Q: A tryptophan sits in a strand of the target site, among hydrophobic and acidic neighbours. What protein is this, and what is the binder?

A: The target is a DUF2958 domain-containing protein from Spirochaetota, and the binder is a nanobody, numbered sequentially along its chain. All structures and effects here come from computational prediction, not measurement.

Q: Take this target: MILLPLEIEEQIPLLYSTENYKPENVSVIIKYFYPCGSATWYVTEYSPADKLFFGFAELLRGEGELGYFSLAELSNFKDKYGIGIERDVNFSGCLLQVILNGKRP

And take this nanobody as the first template: EVQLVESGGGLVQAGGFLRLSCELRGSTLSLYGMAWFRQAPGKEREFVAGMILIIEYAEFVKGRFTISRDNAKSTVYLQMSSLKPEDTAIYFCARVRAGSLSVEPSGFKYWGRGTQVTVSS

In the nanobody's CDR2, Ile54 rests against target Phe77 and Asp79. Does Ile54Phe tend to improve or spoil binding?

A: It is predicted to spoil it. The ring meets the same residues, so contacts alone don't explain the loss.

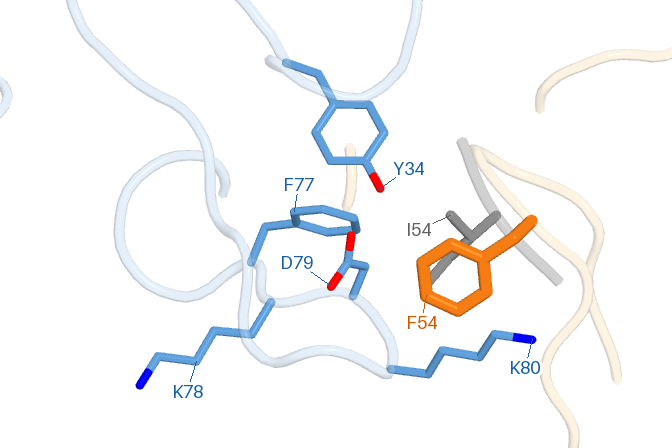
Ile54Phe near target Phe77 and Asp79, with the old side chain gray, the new one orange and target residues blue. Throughout, dashed lines are the polar contacts of just the one model drawn; only those that persist from model to model count as bonds in the text.

Q: How is binding affected by Thr28Ser, Ile54Thr and Val96Gln together? Thr28 in CDR1 grazes target Glu63, Val96 in CDR3 grazes Leu59, and Ile54 meets Phe77 and Asp79.

A: Predicted affinity drops sharply, and no reliable binding arrangement emerges. Lost hydrophobic surface may matter, but the replacements cannot be judged separately.

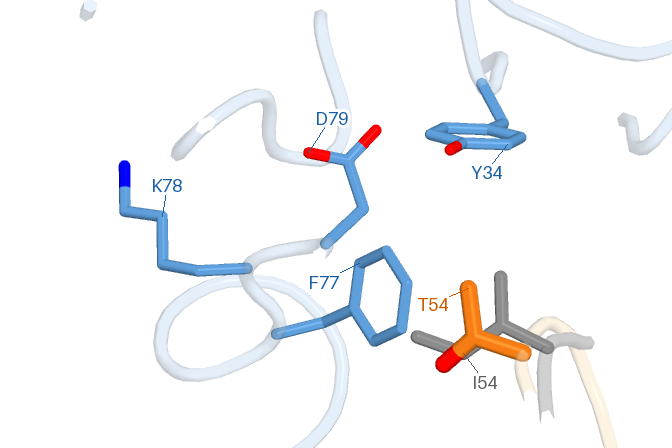
Ile54Thr near target Tyr34, Phe77 and Asp79.

Q: Tyr32 in CDR1 touches target Leu60. In CDR3, Gly99's backbone hydrogen-bonds to target Trp41, and Ser100 bonds to Glu73. True or false: combining Tyr32Pro, Gly99Gln and Ser100Ile weakens binding.

A: True, the mutant is predicted to be far weaker, with its placement uncertain. It loses a ring, a flexible glycine and a hydroxyl, and any could be responsible.

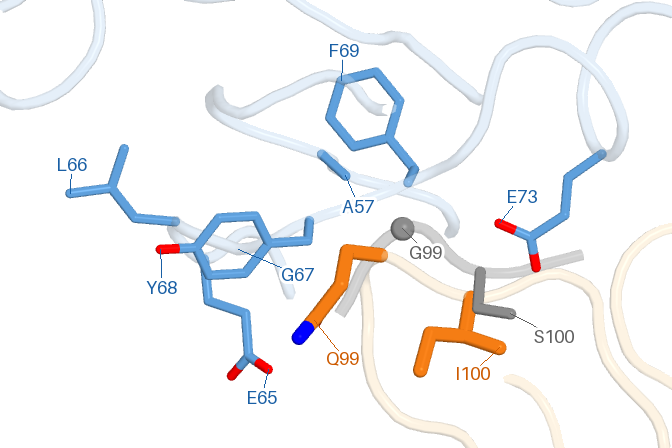
Gly99Gln and Ser100Ile near target Glu65, Tyr68 and Glu73.

Q: Does Ile54Pro, at the contact with target Phe77 and Asp79, help or harm?

A: It harms modelled binding badly, leaving no trustworthy complex. Proline may distort CDR2 or lack isoleucine's reach.

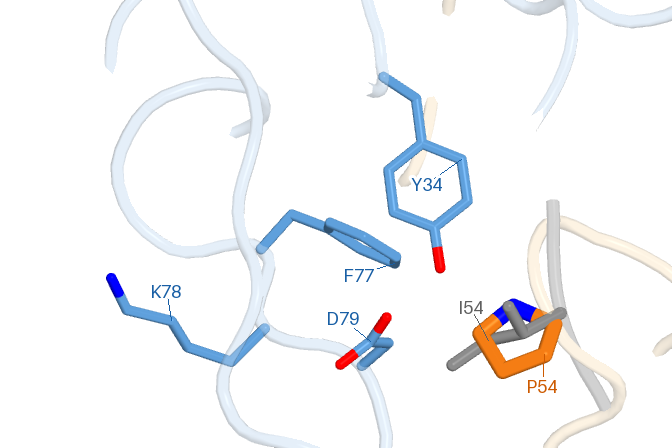
Ile54Pro near target Phe77 and Asp79.

Q: What do Ile54Leu, Ala98Leu and Pro105Glu do together? Besides Ile54's contacts, Ala98 in CDR3 lies against target Glu65, while Pro105 has no lasting partner.

A: Expected affinity falls steeply, and the nanobody has no clear position. Crowding at 98 or added negative charge near an acidic site could contribute, but neither is isolated.

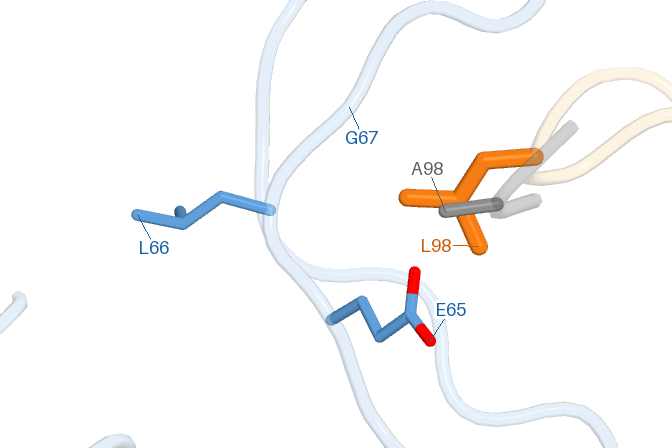
Ala98Leu near target Glu65, Leu66 and Gly67.

Q: Ile52 in CDR2 only brushes target Leu59. True or false: Ile52Thr makes a weaker binder.

A: True, as predicted. Threonine keeps no consistent target contact. Isoleucine's hydrophobic bulk may support the loop as well as reaching Leu59.

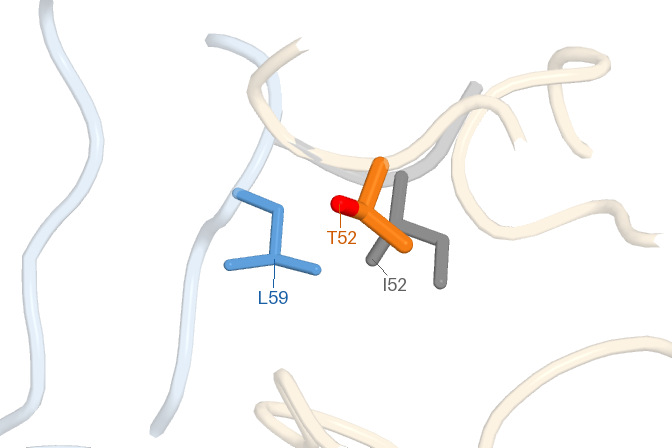
Ile52Thr near target Leu59.

Q: Ser102 in CDR3 sits against target Glu73. Does Ser102Pro improve or spoil binding?

A: It is predicted to spoil it severely, with no dependable docking. Proline removes the hydroxyl and backbone NH, and may bend the loop away from Glu73.

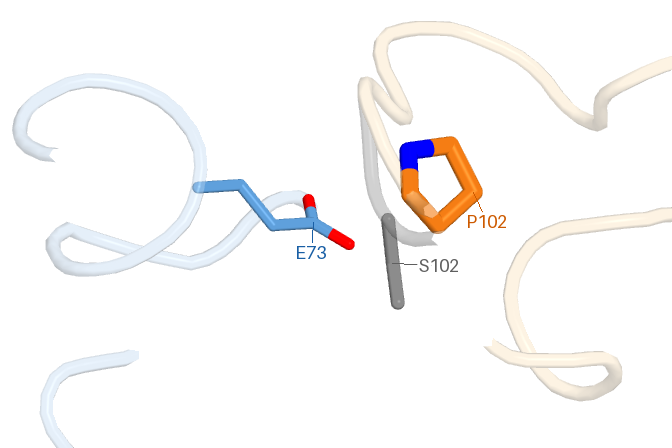
Ser102Pro near target Glu73.

Q: How does binding respond to Ile52Leu, Leu53Phe and Ile54Phe? This CDR2 stretch skims target Leu59 through Ile52, meets Tyr34 and Phe77 through Leu53, and reaches Phe77 and Asp79 through Ile54.

A: Computed affinity goes far down, and the complex is uncertain. The loss exceeds that of Ile54Phe alone, perhaps because adjacent rings overfill the space.

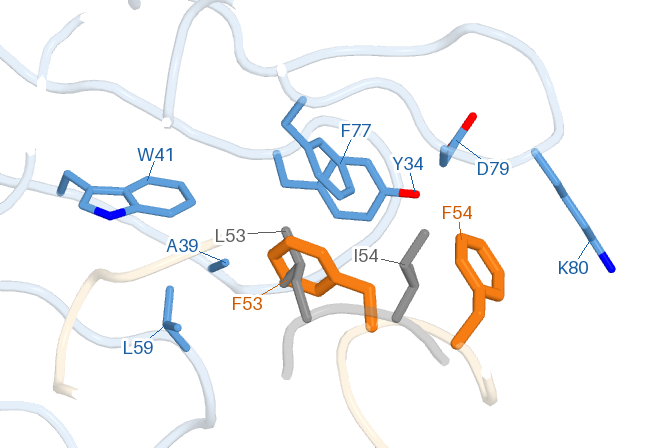
Leu53Phe and Ile54Phe near target Tyr34, Trp41 and Phe77.

Q: True or false: Gly99Met, where the nanobody's backbone bonds to target Trp41, weakens binding.

A: True, predicted binding is much weaker, without a convincing fit. There may be no room for a side chain against the target's strands.

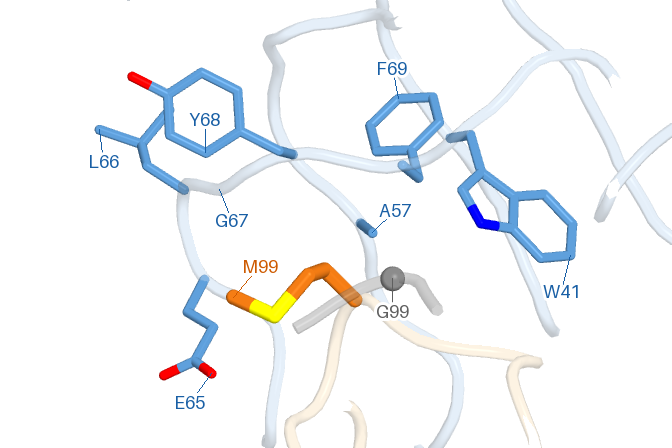
Gly99Met near target Trp41, Ala57 and Gly67.

Q: Does Gly99Pro, at that same link to Trp41, help or harm?

A: It greatly harms expected binding, and again placement is unreliable. With both methionine and proline disfavoured, the loop probably needs glycine's small size or its freedom of backbone angles.

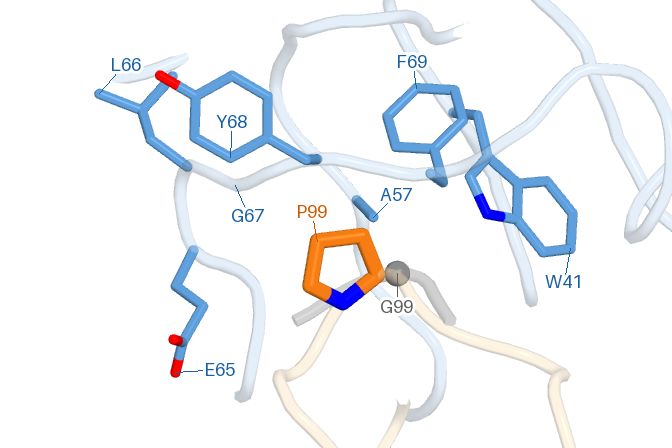
Gly99Pro near target Trp41, Ala57 and Gly67.

Q: What happens to affinity with Ala98Phe, where the nanobody's methyl group meets target Glu65?

A: It plunges in the prediction, and no credible complex forms. A large ring probably cannot fit this close to the strand.

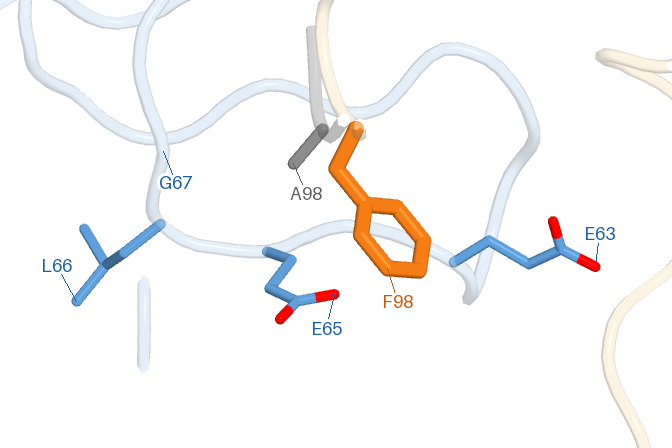
Ala98Phe near target Glu63, Glu65 and Leu66.

Q: True or false: Tyr32Arg, replacing the ring beside target Leu60, makes a weaker binder.

A: True, it is modelled as far weaker, with no well-defined position. Despite nearby target glutamates, a flexible positive chain seems a poor substitute for aromatic packing.

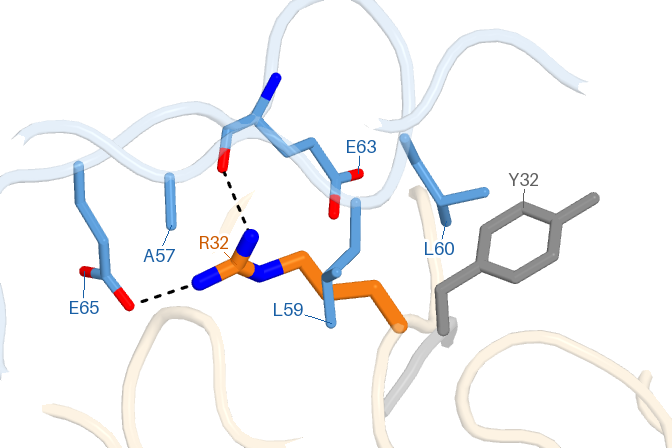
Tyr32Arg near target Leu60, Glu63 and Glu65.

Q: Does Ala98Pro, at the contact with target Glu65, improve or spoil binding?

A: It is predicted to improve it, and this mutant becomes the template. Pro98 still lies against Glu65. Unlike phenylalanine it is compact, and it may hold CDR3 in a suitable shape.

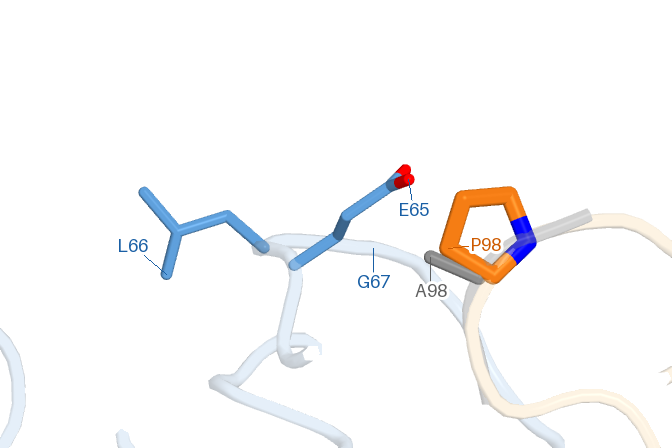
Ala98Pro near target Glu65, Leu66 and Gly67.

Q: How is binding affected by Thr28Asn, Leu31Ile and Leu101Pro? In this template, Thr28 and Leu31 in CDR1 have no stable partners. Leu101 in CDR3 nestles against target Trp41, Phe77 and Ile85, and its backbone bonds to Glu73.

A: Predicted affinity goes up, and all three enter the template. Asn28 stays clear of the target, and Ile31 grazes Leu60. Pro101 gives up Trp41 and the backbone bond but fits against Glu73, Leu74, Phe77 and Ile85. The nanobody's Leu53 now reaches Trp41, while its Tyr32 touches Glu63 and hydrogen-bonds to Glu65. The interface may settle more snugly, though this mutant alone cannot assign credit.

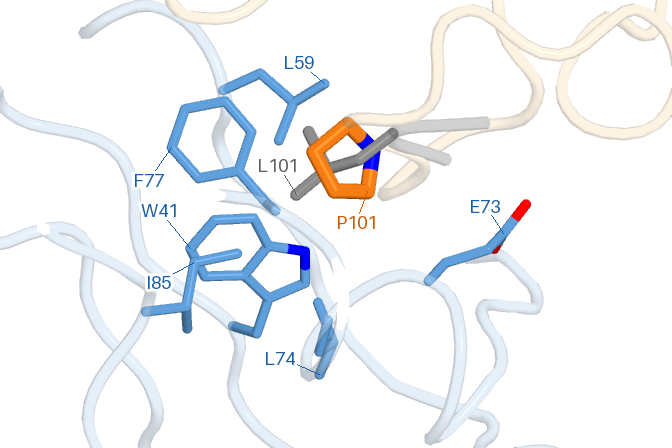
Leu101Pro near target Trp41, Leu74, Phe77 and Ile85.

Q: Leu29 in CDR1 makes no persistent target contact. True or false: Leu29Ser weakens binding.

A: False, predicted binding is stronger, so Ser29 joins the template. It brushes target Glu63, and neighbouring Ser30 regains a backbone hydrogen bond to Glu63 seen in the starting design. The nanobody's Arg95 loses a salt bridge to target Glu65. A small polar residue may let CDR1 sit better against Glu63.

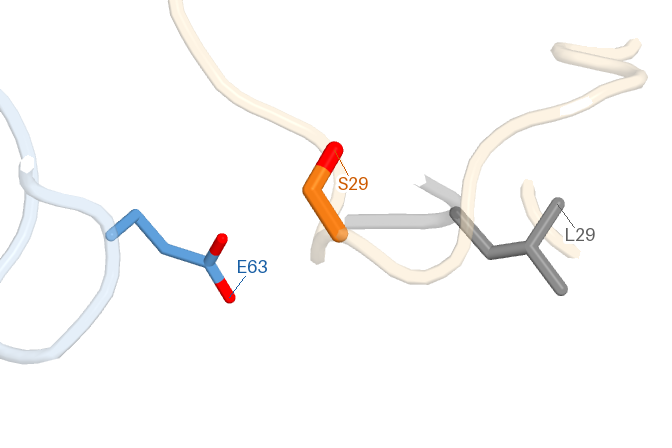
Leu29Ser near target Glu63.

Q: The nanobody's Tyr32 now contacts target Leu59, Leu60 and Glu63, and hydrogen-bonds to Glu65. Does Tyr32Phe help or harm?

A: It seems to do neither in the prediction, and the template keeps tyrosine. Phenylalanine preserves the packing without the hydrogen bond, suggesting that the ring matters more than the hydroxyl.

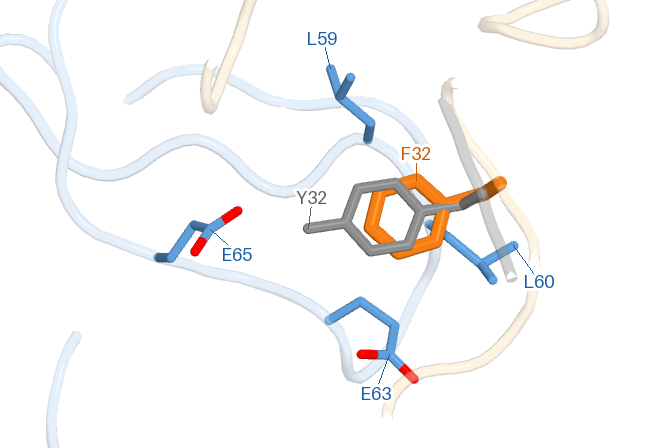
Tyr32Phe near target Leu59, Leu60, Glu63 and Glu65.

Q: What does Pro101Leu do to affinity, given that the proline contacts target Glu73, Leu74, Phe77 and Ile85?

A: Computed affinity goes down, so proline stays. Leucine recovers Trp41 and the backbone bond to Glu73, and keeps Phe77 and Ile85, but loses Leu74. Elsewhere, the nanobody's Leu53 leaves Trp41, Ser30 stops packing against Glu63, and Arg97 loses a hydrogen bond to the backbone of target Tyr68. This reversal isolates proline's benefit, which probably comes from letting the surrounding loops fit better.

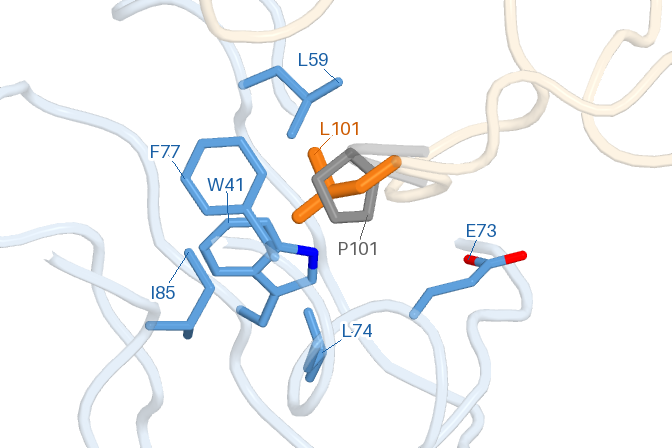
Pro101Leu near target Trp41, Leu74, Phe77 and Ile85.

Q: Which design is best overall?

A: The template carrying Thr28Asn, Leu29Ser, Leu31Ile, Ala98Pro and Leu101Pro. It is predicted to bind far better than the start, with a confidently modelled interface: EVQLVESGGGLVQAGGFLRLSCELRGSNSSIYGMAWFRQAPGKEREFVAGMILIIEYAEFVKGRFTISRDNAKSTVYLQMSSLKPEDTAIYFCARVRPGSPSVEPSGFKYWGRGTQVTVSS

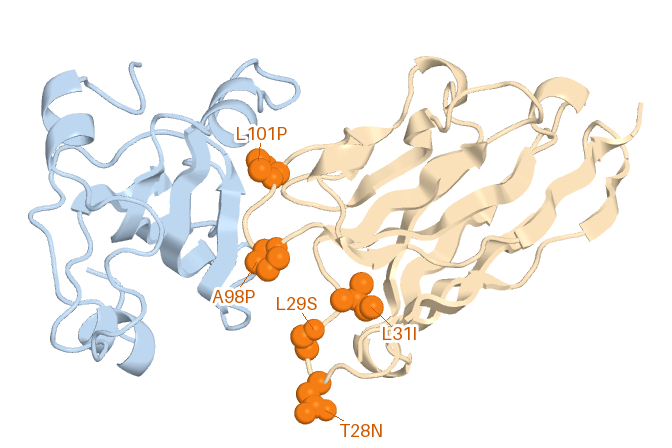
The final complex, with the target pale blue, the nanobody pale orange and side chains that differ from the start as orange spheres.

Q: What does this target want from a binder?

A: The predictions favor a compact CDR3: proline at 98 against target Glu65, glycine at 99 bonding to Trp41, and proline at 101 against Leu74, Phe77 and Ile85. Around target Glu73, the nanobody's Arg97 supplies a salt bridge, Ser100 a hydrogen bond and Ser102 close contact.

In CDR2 they favor aliphatic residues, with Ile52 beside Leu53 and Ile54, which cover the target's Tyr34 and Phe77. In CDR1 they favor serines at 29 and 30 near target Glu63, and an aromatic ring at 32 against Leu59 and Leu60.

They disfavor replacing Gly99, a bulky ring at 98 or 54, threonine at 52 and arginine at 32. Proline depends on position: it is favored at 98 and 101, but best avoided at 54, 99 and 102.